Client: The target is S-adenosylmethionine decarboxylase from Chitinophagaceae.

Target sequence: MPPVKYLPGTHIIASLETADIALLTTHEAFQQEINRLIASYDLHNLGAVYHNFSPAGFTAVICLSESHISIHTWPEFGKVNLDIYLSNYKRCNDGTVQAIYEALVTFFKARVLQHHNLNR

Starting minibinder: MKNMTPEERESAIFAQRQYIADYTMWARLLRELLASGKLSPEKQELVKRVIAMFEERVEYFKKVLRELEQ

This is the structural model for those sequences.
Amino acid sequence: MPPVKYLPGTHIIASLETADIALLTTHEAFQQEINRLIASYDLHNLGAVYHNFSPAGFTAVICLSESHISIHTWPEFGKVNLDIYLSNYKRCNDGTVQAIYEALVTFFKARVLQHHNLNR
Amino acid sequence: MKNMTPEERESAIFAQRQYIADYTMWARLLRELLASGKLSPEKQELVKRVIAMFEERVEYFKKVLRELEQ
Repeated sequence: MPPVKYLPGTHIIASLETADIALLTTHEAFQQEINRLIASYDLHNLGAVYHNFSPAGFTAVICLSESHISIHTWPEFGKVNLDIYLSNYKRCNDGTVQAIYEALVTFFKARVLQHHNLNR
Repeated sequence: MKNMTPEERESAIFAQRQYIADYTMWARLLRELLASGKLSPEKQELVKRVIAMFEERVEYFKKVLRELEQ
């Protein structure tokens, strides 16, 4: 891949709704899915924090090279707040951001309430 | 913003508060990760860049919130 000047990364901020409350209760299923996605797109996990709230709900931040994925679930409302940013510094990640986003929408069996695509 | 209904403006205010809360929480969680001692120095620097980005987003959304509340 040719060297690329710094380019703004693709940033998706989304609110999702799902009836499958069990997926929102603890982070373990999400953690398995995101690790699968990170591996399949050859992304490098720099470190992650996963936190289960009491009595239900979770949040996570996964730091990737020049990137991150963040999530906050609200089981009492069937809601997920999702933030995905991948930098295009060393390679173009625009398609990868969209693919990870779509995989997570499918994983949560969700419909999209709000979706914002930002280039920063 | 100029042409917002009161309901649209209140919805926008609520959204900014949620963004501010989430990014503040995520920055704090990453600071806990840094404090854990589990990261190499190279990884620590990359995580610090993400923290800085989250803090910039908090300030941006606070600016938007102030404009909406005026």

All structures and effects here come from computation, and none has been measured.

The first step is Q18L. What does it do?

Consultant: Binder Gln18, in the first helix, only grazes target Trp74. The replacement brings a large predicted loss. The leucine variant cannot be placed reliably on the target, and so faint a contact doesn't explain why.

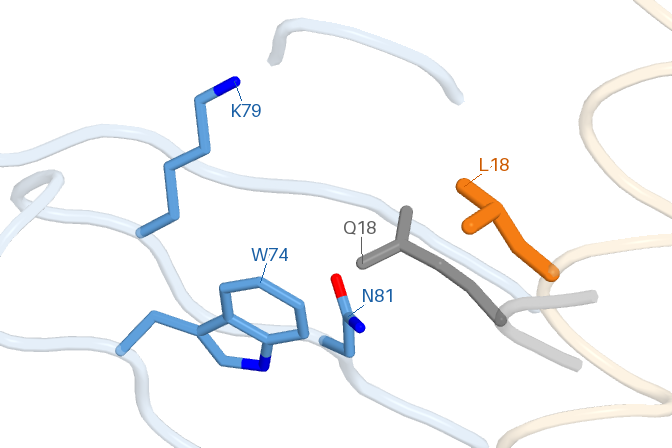
Q18L near target Trp74, Lys79 and Asn81, with the old side chain gray, the new one orange and target residues blue. Throughout, dashed lines are the polar contacts of just the one model drawn; some don't hold up in repeat predictions, and the text doesn't count them.

Client: What about A15Q with K43A?

Consultant: Binder Ala15 has no lasting contact, while Lys43, in the second helix, rests against target Leu46. The pair is predicted to stabilize the complex and becomes the baseline. Gln15 brushes target Ser15 and Gln114, Ala43 still meets target Leu46, and the binder's own Leu46 picks up target Cys63. Neither replacement can be credited alone.

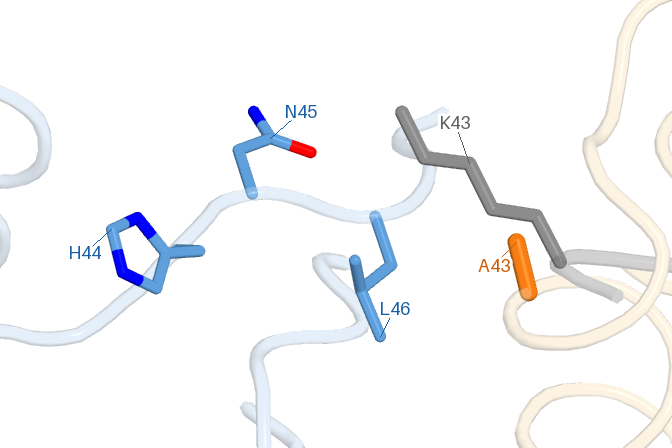
K43A beside target His44, Asn45 and Leu46.

Client: And F54A?

Consultant: Binder Phe54, in the second helix, lies against target Val61 and His68. Predicted affinity falls sharply. Alanine reaches neither, the binder shifts, and its Leu30 loses target Cys63. The ring probably fills space that helps seat the helices.

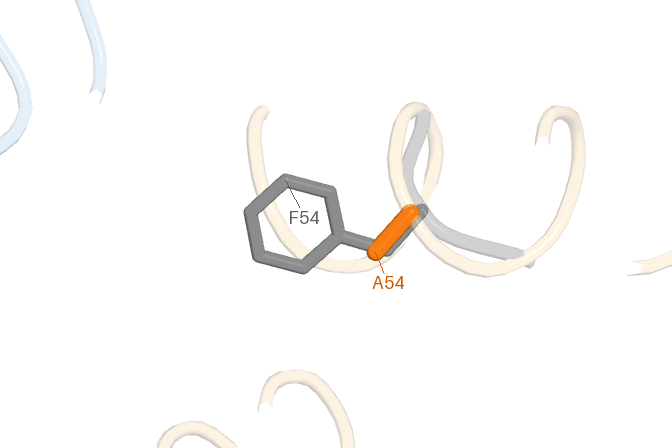
F54A, with the old binder laid onto the new pose.

Client: What happens with E56R?

Consultant: Binder Glu56 forms a salt bridge with target Arg120. Predicted binding is essentially unchanged, so the baseline stays. Arg56 finds no steady partner, which suggests the bridge adds little.

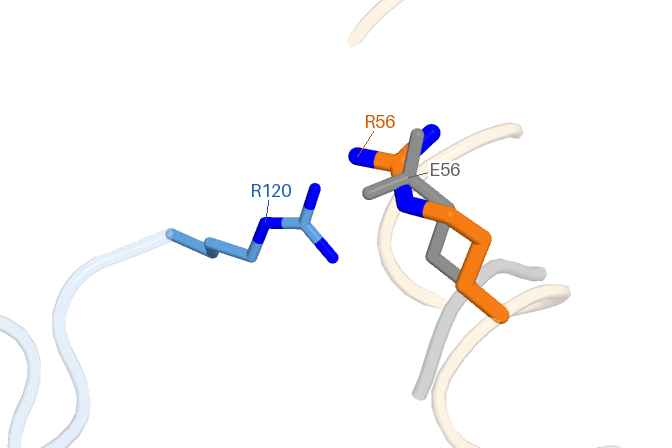
E56R near target Arg120.

Client: How does L46Y fare?

Consultant: Binder Leu46, in the second helix, touches target Leu46, Cys63 and Leu64. The replacement is predicted to strengthen binding and is carried forward. Tyr46 keeps target Leu46 and Cys63, extends to Glu66 and Ser67, and hydrogen-bonds to the Ser67 backbone. A longer side chain with a polar tip may suit this boundary between nonpolar and polar surface.

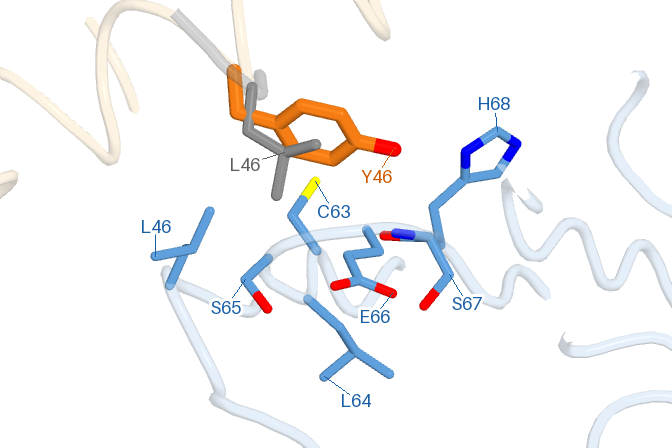
L46Y beside target Leu46 and the stretch from Cys63 to His68.

Client: And Y46R at that same position?

Consultant: This removes the tyrosine spanning target Leu46, Cys63, Glu66 and Ser67. Predicted affinity holds about level, and tyrosine stays. Arg46 retains only target Leu46, so the contacts don't explain the tie. Arginine is also long and polar-tipped, but tyrosine's particular hydrogen bond seems dispensable.

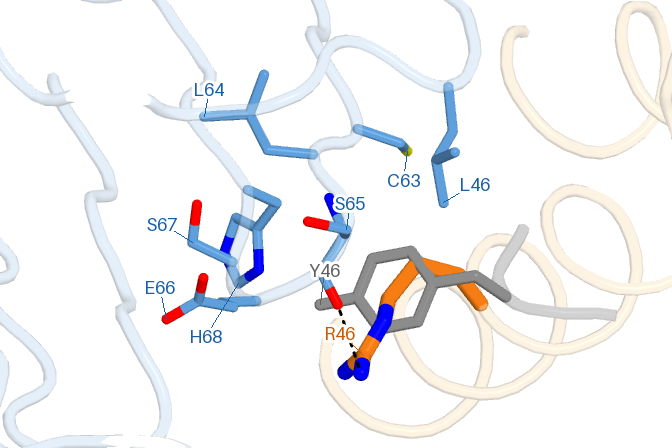
Y46R with target Leu46, Cys63, Glu66 and Ser67.

Client: What does W26L do?

Consultant: Binder Trp26, in the first helix, lies across target Val61, Ser70, Ile71 and Asp83, hydrogen-bonding to Thr59 and the Ile71 backbone. The variant is predicted to bind worse. Leu26 touches target Thr59, Ala60 and Val61 but makes neither bond. It likely lacks the breadth to cover these strands, and it has no polar group to offer them.

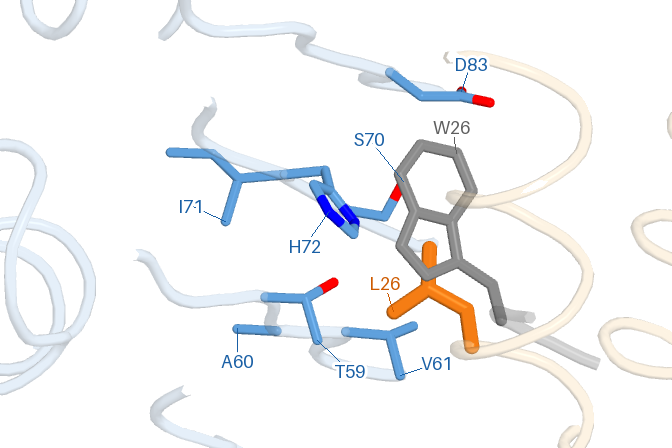
W26L over target Thr59, Val61, Ser70, Ile71 and Asp83.

Client: What about V50F together with F54V?

Consultant: Binder Val50 touches target His68, and Phe54, a helical turn away, touches His68 and Val61. There is no clear predicted change, and the baseline stands. Phe50 meets His68, while Val54 loses steady contact. Given the F54A result, the new ring may compensate for the old, or valine may simply serve better than alanine.

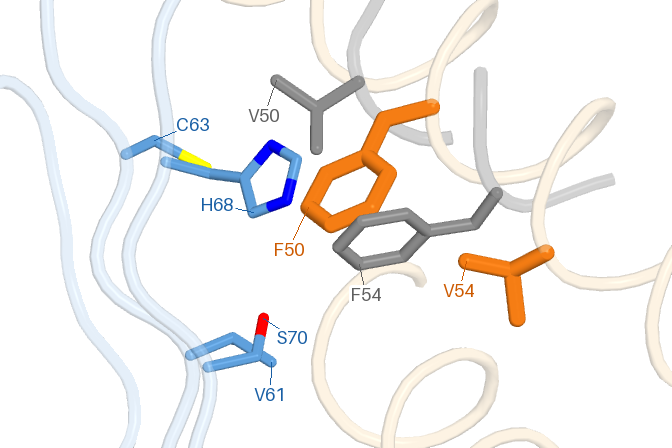
V50F and F54V near target Val61, Cys63, His68 and Ser70.

Client: And L29F with R57A?

Consultant: Binder Leu29 sits against target Val49, while Arg57 hydrogen-bonds to His11 and forms a salt bridge with Asp83. The pair is predicted to destabilize the complex greatly. Phe29 adds target His51 and Thr59, Ala57 has no partner, and binder Trp26 loses its bond to the Ile71 backbone. Either crowding by the ring or removal of the arginine could be responsible.

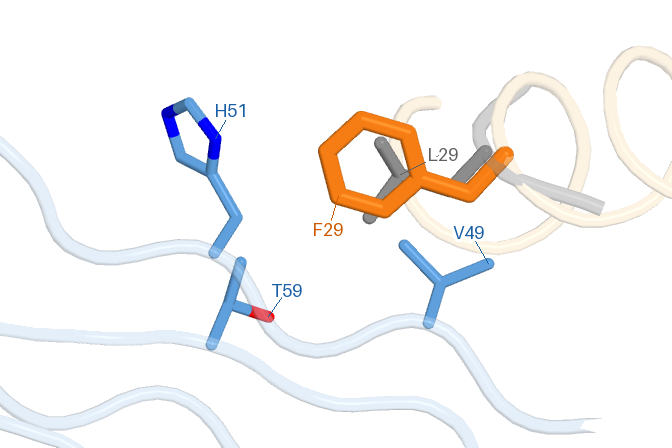
L29F beside target Val49, His51 and Thr59.

Client: How about L33I?

Consultant: Binder Leu33, late in the first helix, covers target Gly47, Ala48 and Val49. The predicted effect is neutral, so leucine remains. Ile33 covers the same patch and also reaches Cys63. This nonpolar surface apparently accepts either shape.

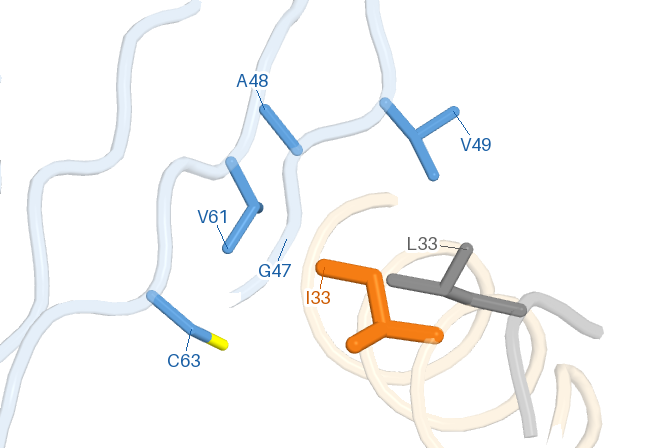
L33I against target Gly47, Ala48, Val49 and Cys63.

Client: What comes of Y23L?

Consultant: Binder Tyr23 leans on target Asp83 and hydrogen-bonds to it. The variant is predicted to bind about as well, and the baseline is kept. Leu23 hardly reaches Asp83, but binder Tyr19 now bonds to it, perhaps standing in for the missing hydroxyl.

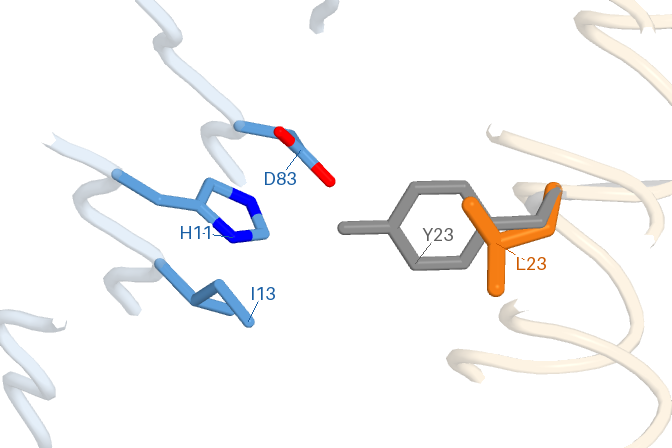
Y23L near target His11, Ile13 and Asp83.

Client: And D22N with L30I?

Consultant: Binder Asp22 hydrogen-bonds to target His72 and Asn81, and Leu30 touches Val61 and Cys63. Together the replacements are predicted to weaken binding. Asn22 touches Asn81 without either bond, and Ile30 keeps only Val61. A carboxylate may suit this polar patch better than an amide, though the two effects can't be separated.

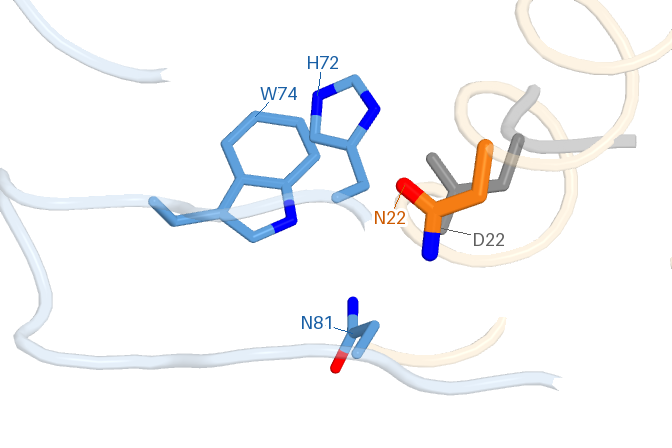
D22N near target His72, Trp74 and Asn81.

Client: What about L39Y with A43N?

Consultant: Binder Leu39, in the loop between the helices, skims target Leu46 and Gly47, and Ala43 touches that same leucine. The result is a predicted loss. Both new residues meet target Leu46, and Tyr39 bonds to its backbone, but binder Tyr19, Met25 and Leu30 each give up contact elsewhere. Extra bulk here might disturb the wider fit.

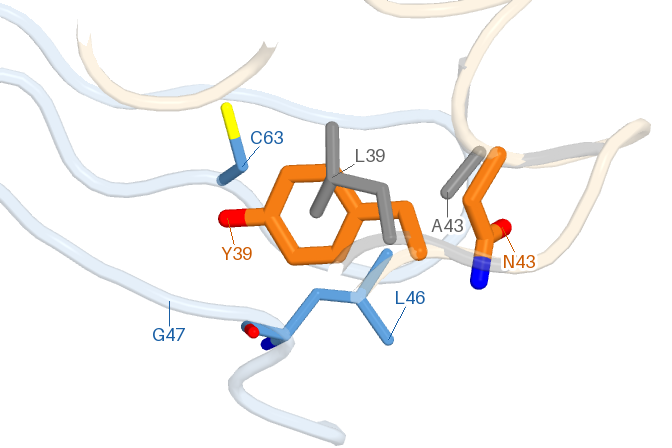
L39Y and A43N near target Leu46, Gly47 and Cys63, with the old binder laid onto the new pose.

Client: What does L33R do?

Consultant: The binder's leucine here lies over target Gly47, Ala48 and Val49. Predicted affinity drops steeply. Arg33 makes only glancing contact with target Leu46 and Gly47, and a new salt bridge from binder Arg49 to target Glu66 doesn't make up for it. Since isoleucine is tolerated, the likely problem is a long, charged side chain on a nonpolar patch.

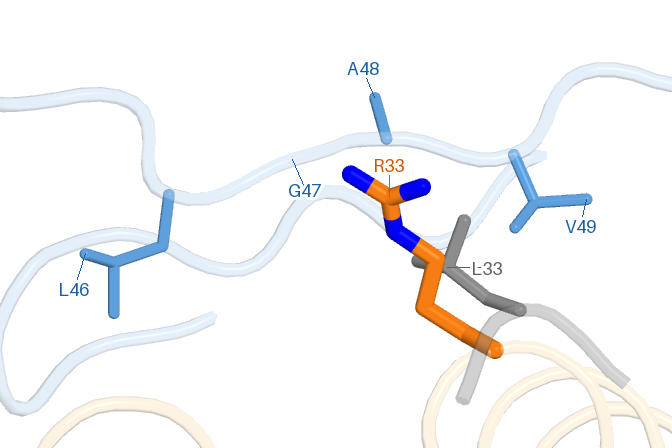
L33R beside target Leu46, Gly47, Ala48 and Val49.

Client: And Q15S with A43Y?

Consultant: Binder Gln15 lightly touches target Ser15 and Gln114, and Ala43 rests on target Leu46. This pair is predicted to bind far worse. The new serine just reaches Gln114, and Tyr43 meets target Leu46, which binder Tyr46 now loses. The ring may displace its neighbor, fitting a preference for a small residue at 43, but that position never changes alone.

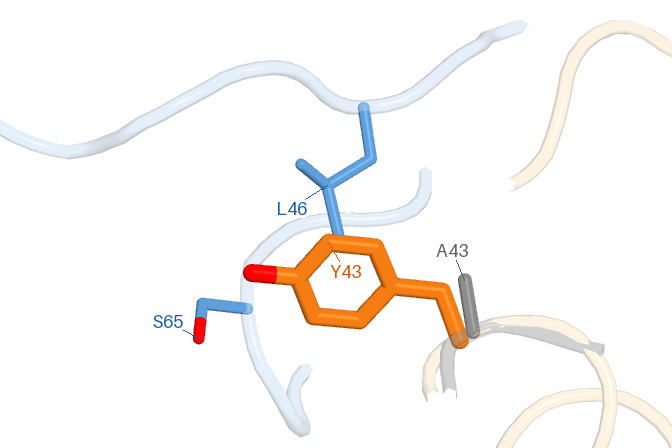
A43Y near target Leu46 and Ser65, with the old binder laid onto the new pose.

Client: How does F61L fare?

Consultant: Binder Phe61, far along the second helix, has no consistent target contact. Predicted binding stays much the same, as does the baseline. Leu61 has no partner either. Binder Arg57 loses target His11 and Asp83 while polar contacts form elsewhere, which cautions against blaming R57A alone for the earlier predicted loss.

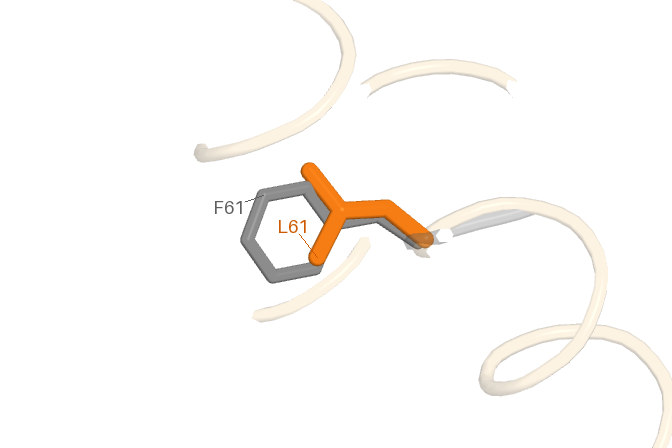
F61L, with the old binder laid onto the new pose.

Client: What about M25D?

Consultant: Binder Met25, in the first helix, touches target Phe53, Thr59 and His72. The replacement gives a predicted gain and joins the baseline. Asp25 gives up Phe53 and Thr59 but hydrogen-bonds to His72, taking over that bond from binder Asp22. Binder Phe14 and Gln18 also settle against target Phe77 and Trp74, though they do so in variants with no predicted gain too. A well-placed carboxylate plausibly suits the histidine better than methionine does.

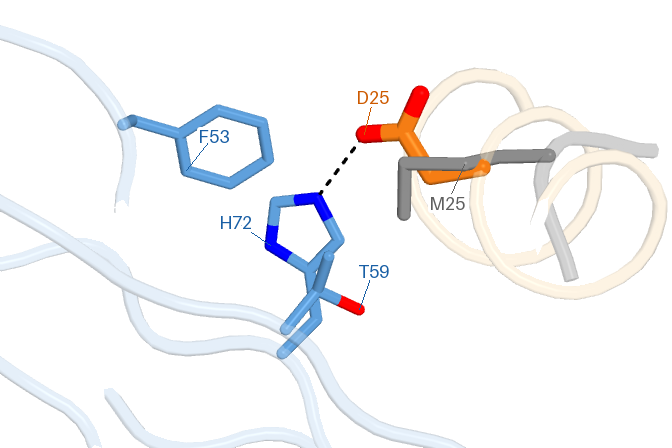
M25D near target Phe53, Thr59 and His72.

Client: Which design comes out best overall?

Consultant: The one carrying A15Q, M25D, K43A and L46Y. It is predicted to bind far better than the start, with a confidently modelled interface.

Final sequence: MKNMTPEERESAIFQQRQYIADYTDWARLLRELLASGKLSPEAQEYVKRVIAMFEERVEYFKKVLRELEQ

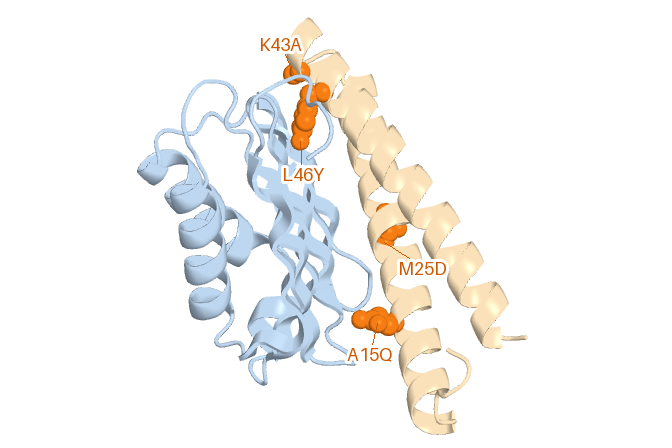
The final complex, with the target pale blue, the binder pale orange and side chains that differ from the start as orange spheres.

Client: So what does this target want from a binder?

Consultant: The predictions favor two helices laid across its strands, with nonpolar and aromatic side chains at the core. Binder Trp26 supplies a broad ring over target Val61, Ser70 and Ile71. Phe54 supplies bulk near target His68, although the combination of Phe50 and Val54 also serves. Position 33 takes leucine or isoleucine over target Gly47 to Val49, with binder Leu29 and Leu30 nearby.

Around that core, the predictions favor aspartate at binder position 25 facing target His72, and a long, polar-tipped residue at 46, with tyrosine reaching target Glu66 and Ser67. Gln18, beside target Trp74 and Lys79, is worth keeping. Asp22, Gln15 and a small residue at 43 also look preferable, though that evidence comes from paired replacements. Positions 23, 56 and 61 tolerate the alternatives tried.

The predictions argue against leucine at 18 or 26, alanine at 54 and arginine at 33, and less certainly against added bulk around 39 and 43 or combining Phe29 with Ala57.